A nanobody against a fucolectin-4-like protein

The target was a fucolectin-4-like protein from Cyprinoidei, possibly just one domain of it: MLGSCTHTAGDNPWWRLALKEVHKVIRVSITNRGDCCAERIIGAQIRIGNSLANNGNSNELTAIFDFIQSGETKTFDFKPVKGRFVNIFLPGQGKYLTLCEVNVFAVKETPECSCVSN

The starting nanobody was: EVQLVESGGGLVQPGGSLRLSCAASGVNIKNSITGWFRQAPGKGREFVATHINLGHFTRTNYADSVKGRFTISRDNAGNSVYLQMNSLRAEDTAVYYCLFMDYRDTDPIDSYQYWGQGTQVTVSS

Predicted starting complex, target first:
């Protein structure tokens, strides 16, 4: 894996995507680092909502990471969650949060639409 | 003081079974992530299994190499995690480590990750 990665070290590291407006978030995919330390991502959380309380880490918990093989991508599918902020949050002291690619899949809120196009 | 003590390792013939135990003290495994990793001589630490039980999220995951042969389980009352290993093969020879992550949904800064000291499993004729 040679794509760019973000690395955040310290206590309770986190990453956030701020959407321009509220969306229904339906899927998030994450690519784990390919060089070492693949286990470090275990226990990270996906939090989605509209609040910046606790840096956005107190929004609805939508997924929790288990093990992702080195360099592999894990896709989390869940029931739609409305939000502007999508956080990936790894609680704990002395942690390392490494994200090599994050893709967020969301749809605009359209009350008249009865179907979802991908 | 947190301690994780693995036991149940030993020497077993191919095709045999072992049950590993990880007794936790100083923490409560009820709302936690638990798991097993292993390390063979000269290799890095390899994922074996995880069990997530955090409120609304319950999920068990296994490495492809052990699916159908190994089963992770818990005894919340006894504060212990188990790994039942069946149909053992020579390639399962390793030191097995339990993983415990204390997780608190409402106070994330107190979450910690702990490893046991390991227990040796040897699969040999």
């Amino acid at each position: 894996m040679l794509g760019s990665c973000t690395h955040t070290a310290g206590d309770n590291p986190w990453w956030r995507l701020a959407l321009k407006e509220v969306h229904k978030v339906i899927r998030v995919s994450i690519t784990n680092r390919g060089d070492c330390c693949a286990e470090r991502i275990i226990g990270a959380q996906i939090r989605i909502g509209n609040s910046l309380a606790n840096n956005g880490n107190s929004n609805e918990l939508t997924a929790i990471f288990d093990f992702i093989q080195s360099g592999e991508t894990k896709t989390f599918d869940f029931k739609p969650v409305k939000g502007r902020f999508v956080n990936i949050f790894l609680p704990g002291q002395g942690k390392y949060l490494t994200l090599c690619e994050v893709n967020v899949f969301a749809v605009k809120e359209t009350p008249e639409c009865s179907c979802v196009s991908n | 003081e947190v301690q994780l003590v693995e036991s149940g390792g030993g020497l077993v013939q191919p095709g045999g079974s072992l049950r590993l135990s990880c007794a936790a003290s100083g923490v409560n495994i009820k709302n936690s992530i638990t798991g097993w990793f292993r390390q063979a001589p000269g290799k890095g630490r390899e994922f074996v299994a995880t069990h997530i039980n955090l409120g609304h999220f319950t999920r068990t995951n296994y490495a492809d190499s052990v699916k159908g042969r190994f089963t992770i389980s818990r005894d919340n009352a006894g504060n212990s995690v188990y790994l039942q290993m069946n149909s053992l093969r020579a390639e399962d020879t390793a030191v097995y480590y339990c993983l415990f992550m204390d997780y608190r949904d409402t106070d994330p800064i107190d979450s910690y990750q702990y490893w046991g000291q390991g227990t040796q499993v040897t699969v040999s004729s």

Residues are numbered sequentially along each chain, not by an antibody scheme. All structures and binding outcomes here were computed, not measured.

At the starting site, the binder's framework residue Phe37 lay against target Glu39, Ile42 and Phe67. In CDR2, Phe57 covered the target strand from Leu61 to Ile64, while Arg59 hydrogen-bonded to the Ile64 backbone and formed a salt bridge with Asp66. CDR3 extended to target Gln45, Arg47, Phe89 and Lys95. Every change below was made in the binder.

With Ile52 to Phe and Ile109 to Gln in place, predicted binding was weaker than for the starting design. Ile52 had rested against target Asp66, and Ile109 had only grazed Asn12 and Gln93. The variant could not be placed reliably, so its contacts offered no explanation.

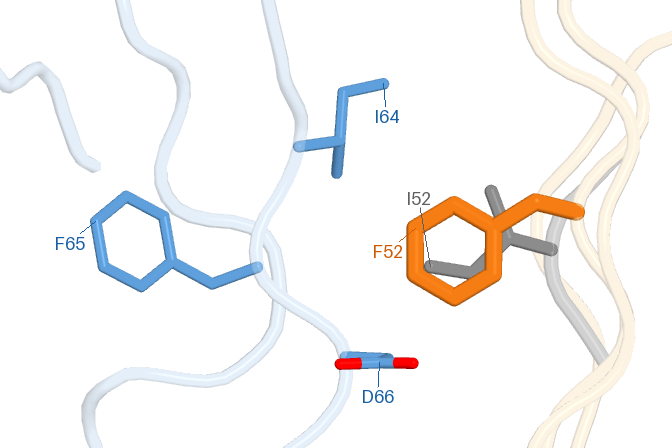
Ile52 to Phe near target Ile64, Phe65 and Asp66, with the old side chain gray, the new one orange and target residues blue. Each close-up shows one of several predicted models, with close polar atoms joined by dashes; the text goes by what most predictions agree on, which may be fewer bonds.

After Phe57 to Gly and Ser111 to Pro, the nanobody was expected to bind more loosely. Ser111 had made little contact, whereas glycine removed the ring covering target Leu61 to Ile64. That loss was a plausible cause, but the changes came together and the pose was uncertain.

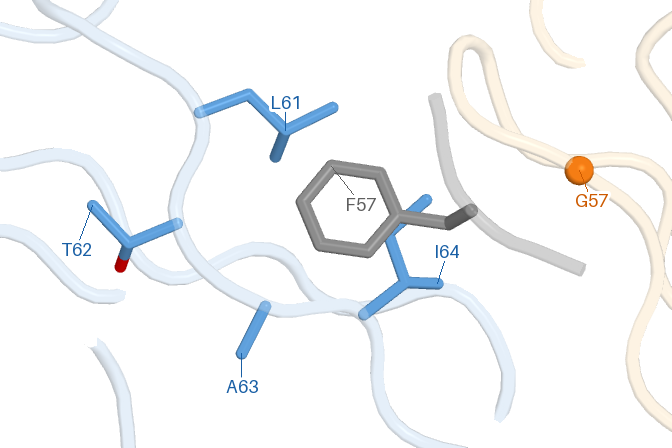
Phe57 to Gly beside target Leu61, Thr62, Ala63 and Ile64.

Binding was computed for Ile109 to Leu with Ser111 to Ala, which helped greatly, and this variant became the current lead. The light contacts of residue 109 moved from target Asn12 and Gln93 to Arg47, Phe89 and Pro91. Where Ser111 had brushed target Gly92 and Gln93, Ala111 settled against Pro91. A methyl group suits that nonpolar ring, although neither change was tested alone.

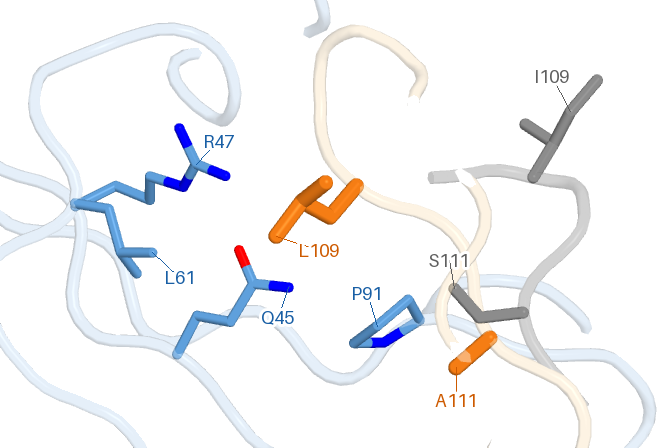
Ile109 to Leu and Ser111 to Ala with target Gln45, Arg47, Leu61 and Pro91.

The variant carrying Ile33 to Arg and Pro108 to Leu was predicted to bind far less tightly than the current lead. Ile33 in CDR1 had sat against target Ile42, and Pro108 against Asn57 and Phe89. No dependable pose emerged, leaving open whether the trouble was a charge beside a hydrophobic residue or the loss of proline.

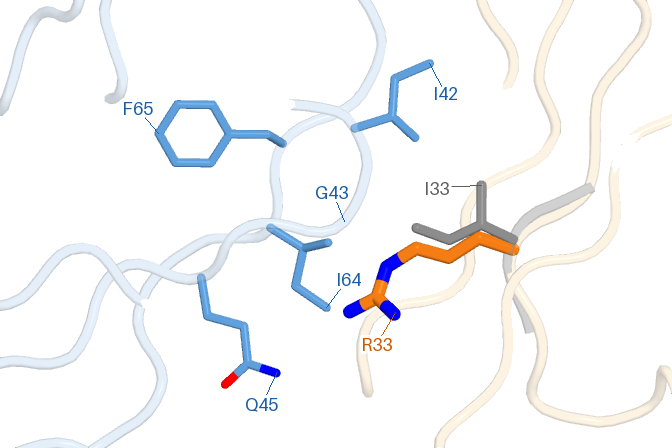
Ile33 to Arg near target Ile42, Gly43, Gln45, Ile64 and Phe65.

Ile52 to Leu with Leu109 to Tyr appeared to impair modelled binding severely. Residue 52 shifted from target Asp66 to Ile64. Tyr109 made fuller contact than leucine had, lying against target Asn12 and Phe89 and hydrogen-bonding to Asn57 and the Asn54 backbone. However, binder Arg59 now approached target Lys74, and repulsion between those positive charges may have contributed to the loss.

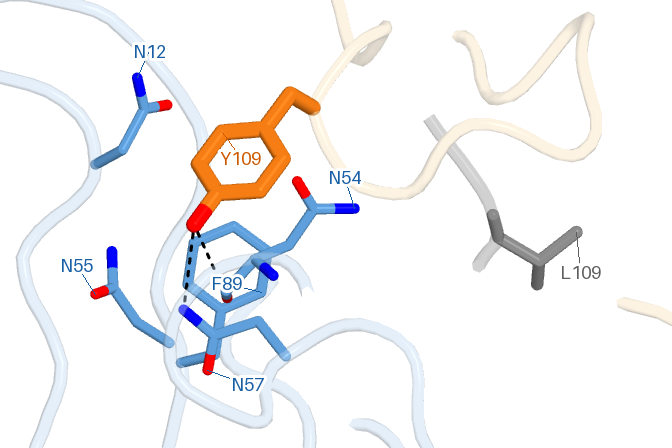
Leu109 to Tyr among target Asn12, Asn54, Asn55, Asn57 and Phe89.

With Leu99 to Gly and Pro108 to Gly in place, computed binding was much weaker. Leu99 had no lasting contact with the target, while Pro108 had leaned on Asn57 and Phe89. Two glycines might have made CDR3 too flexible, but there was no trustworthy pose to check this against.

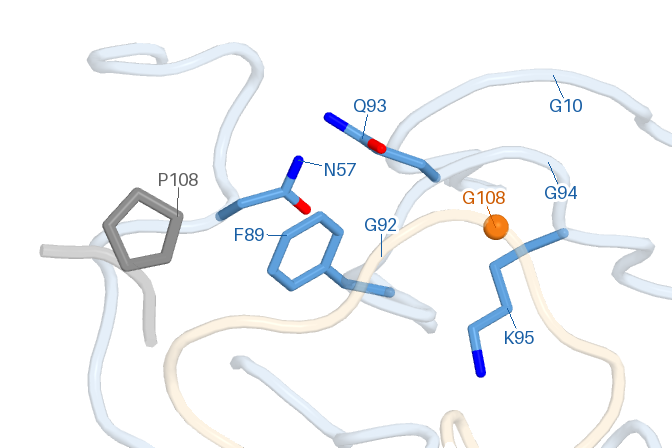
Pro108 to Gly with nearby target residues including Asn57, Phe89 and Gln93.

After Ile33 to Leu and Leu109 to Tyr, the nanobody was predicted to bind more loosely. Tyr109 again reached target Asn12, Asn54 and Phe89, but Leu33 only skimmed Ile42, where isoleucine had packed. Binder Phe37 lost target Glu39, Phe57 lost Leu61 and Thr62 while gaining Phe76, and Arg59 again neared Lys74. Both tyrosine variants suggested that extra contact at 109 came at a cost elsewhere.

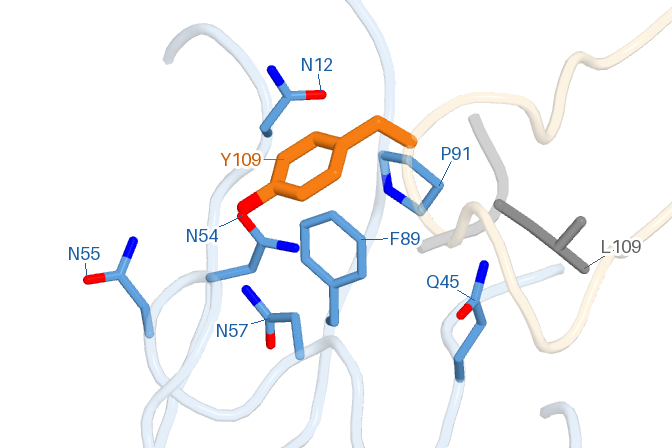
Leu109 to Tyr with target residues including Asn12, Asn54, Phe89 and Pro91.

Binding was modelled for Leu99 to Ile alone, which hurt it badly and left the pose unresolved. Since Leu99 had no steady partner on the target, contacts did not explain this. Branching closer to the backbone may have disturbed the base of CDR3.

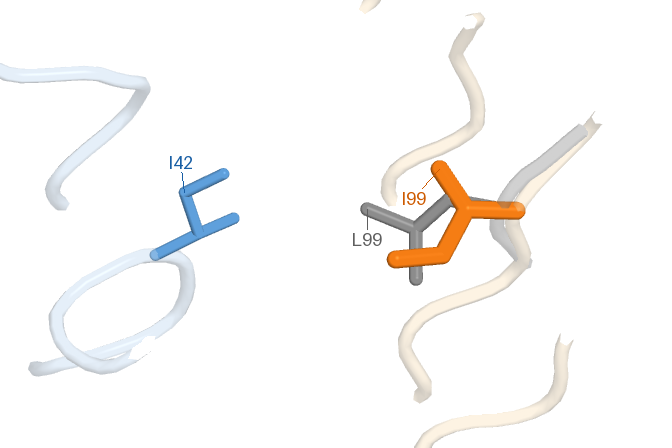
Leu99 to Ile with target Ile42.

The Pro108 to Leu variant was predicted to bind more tightly and became the current lead. Residue 108 exchanged its packing against target Asn57 and Phe89 for a backbone hydrogen bond to Gln45. The backbone of binder Asp107 also bonded to target Arg47, and Leu109 closed onto Phe89. Replacing proline frees an amide hydrogen and relaxes the backbone, which probably let the loop reseat. The earlier losses involving this position thus pointed toward Arg33 and Gly99, though glycine at 108 might have carried its own cost.

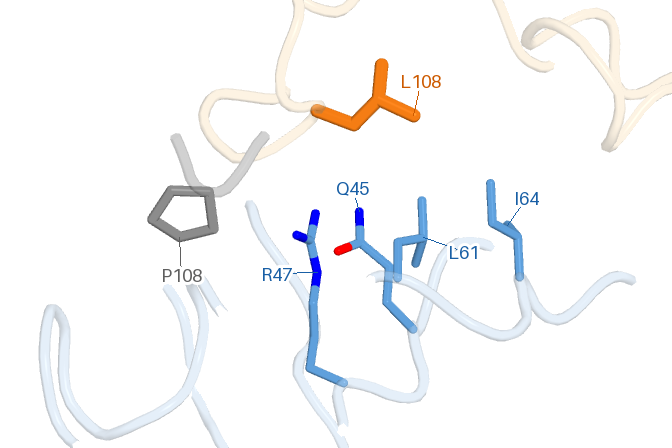
Pro108 to Leu near target Gln45, Arg47, Leu61 and Ile64.

Thr50 to Tyr with Tyr112 to Asn appeared to impair predicted binding sharply. Tyr50 pressed against target Ile42 and hydrogen-bonded to Asp66, both of which threonine had scarcely reached, while Asn112 lost a faint contact with Gln93. Binder Arg59 also lost its bond to the target Ile64 backbone, so the bulky ring may have unsettled CDR2.

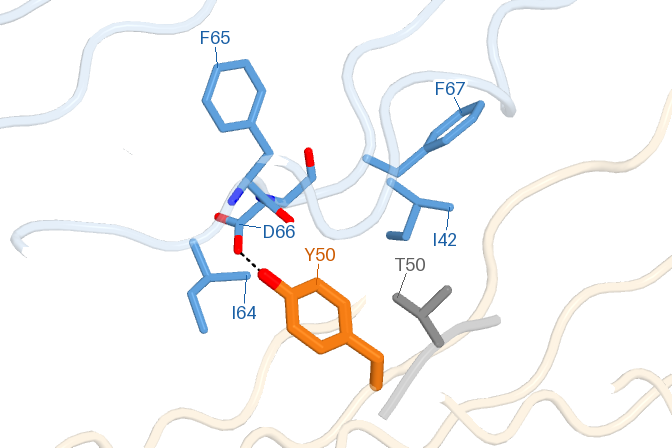
Thr50 to Tyr beside target Ile42, Ile64, Phe65, Asp66 and Phe67.

With Leu109 to Thr in place, computed binding was about the same, and leucine was retained. Both side chains lay against target Phe89, so the smaller threonine apparently sufficed for that contact.

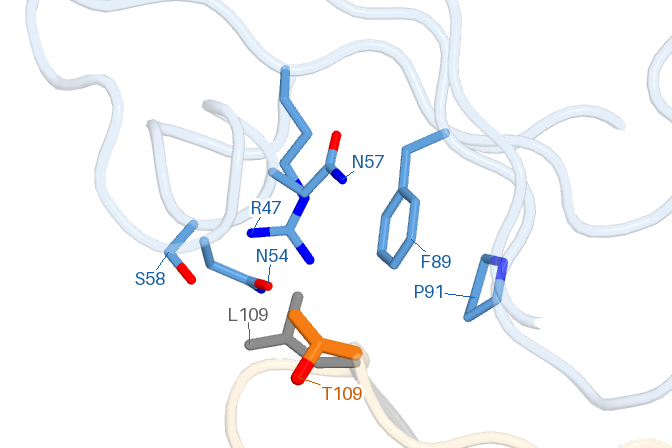
Leu109 to Thr with target residues including Arg47, Phe89 and Pro91.

After Asp107 to Ser and Tyr112 to Leu, the nanobody was expected to bind much as before, and neither change was kept. Ser107 preserved the hydrogen bond to target Arg47, understandably, since it came from the binder's backbone. Leu112 gave up only a glancing contact with target Gln93.

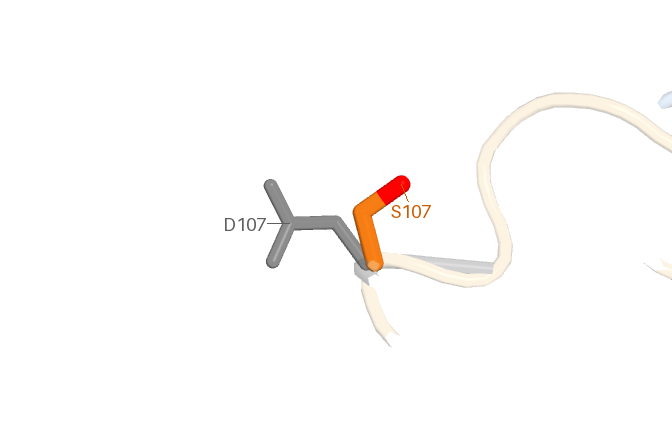
Asp107 to Ser, with no target residue close enough to be drawn.

Binding was computed for Leu108 to Tyr with Tyr112 to Asp, which helped, and both entered the current lead. Tyr108 kept the backbone bond to target Gln45 and added packing against Leu61, a good partner for an aromatic ring. Asp112, like tyrosine, only grazed target Gln93. In the framework, Phe37 picked up target Phe67 and Trp115 reached Glu39. The contacts made Tyr108 the likelier contributor, but its effect was not isolated.

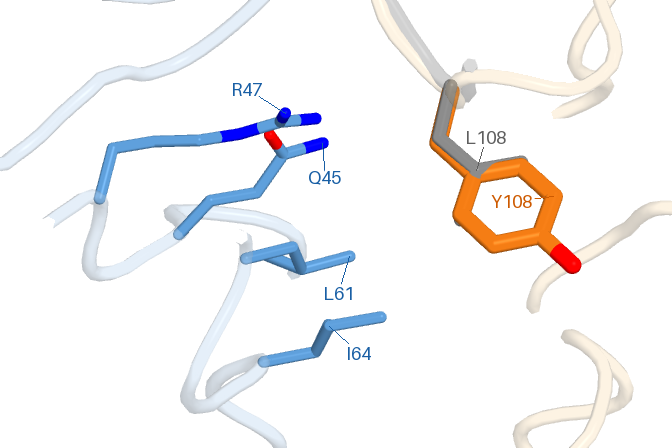
Leu108 to Tyr near target Gln45, Arg47, Leu61 and Ile64.

The variant with Ile52 to Leu and Leu109 to Thr was predicted to bind less tightly than the current lead. Leu52 touched target Ile64 as well as Asp66, Thr109 stayed on Phe89, and Asp107 gained a salt bridge to Arg47, but Phe57 lost Ala63. Because Thr109 alone had been neutral in the previous lead, suspicion fell on Leu52.

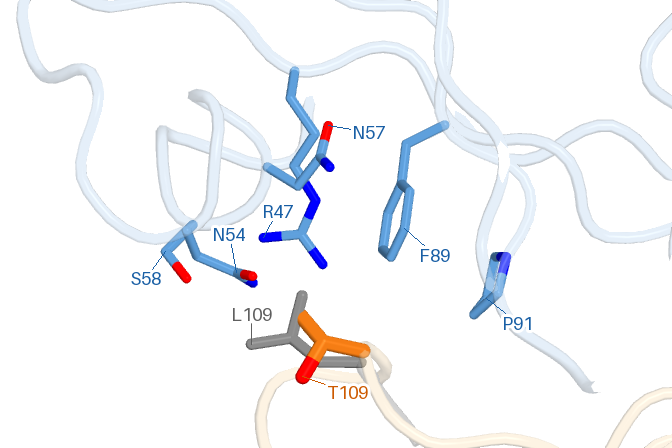
Leu109 to Thr near target Arg47, Asn54, Asn57, Ser58, Phe89 and Pro91.

Met101 to Ile with Tyr103 to Pro appeared to impair modelled binding greatly. Residue 101 moved from target Gly43 to Ile42, and Pro103 lost tyrosine's light contacts with Gly43, Gln45 and Pro91. Binder Leu109 came off target Phe89, and Phe57 off Ala63. Either change could have distorted CDR3, since both restrict the backbone.

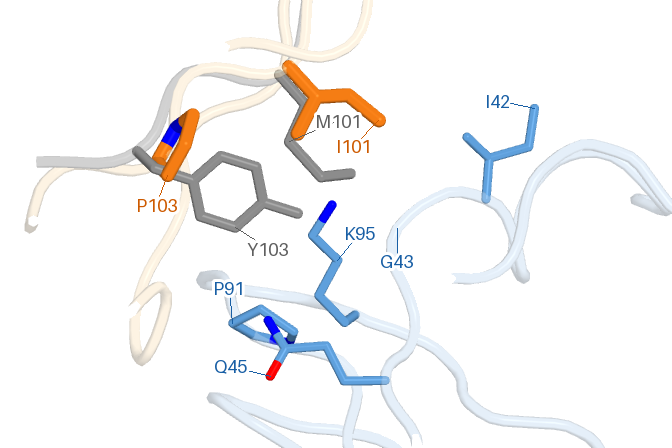
Met101 to Ile and Tyr103 to Pro with target Ile42, Gly43, Gln45, Pro91 and Lys95.

The best design carried Tyr108, Leu109, Ala111 and Asp112, all in CDR3. Its interface was modelled with confidence, and its predicted binding was far stronger than at the start. Its sequence was: EVQLVESGGGLVQPGGSLRLSCAASGVNIKNSITGWFRQAPGKGREFVATHINLGHFTRTNYADSVKGRFTISRDNAGNSVYLQMNSLRAEDTAVYYCLFMDYRDTDYLDADQYWGQGTQVTVSS

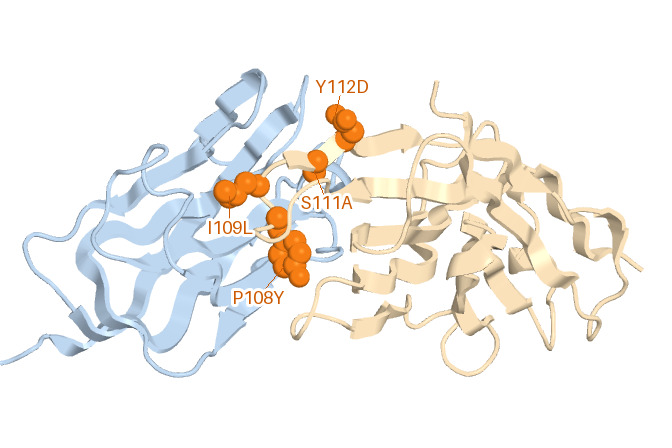
The final complex, with the target pale blue, the binder pale orange and side chains that differ from the start as orange spheres.

Overall, the predictions favored a binder that covered the target's hydrophobic residues while holding a few polar anchors. That meant Ile33 on target Ile42, aromatic Phe37 and Phe47 on Phe67, Leu54 on Ile64, and the Phe57 ring along Leu61 to Ile64. Around target Asp66 they favored keeping Ile52 and a positive Arg59 that also bonded to the Ile64 backbone. In CDR3 they favored backbone bonds from 107 and 108 to target Arg47 and Gln45, with leucine or tyrosine in place of proline at 108, a modest side chain at 109 against Phe89, and a small nonpolar one at 111 against Pro91. They argued against replacing Leu99 and, on the evidence of paired changes only, against tyrosine at 50 or 109, glycine at 57, substitutions at 33 or 52, and Ile101 with Pro103.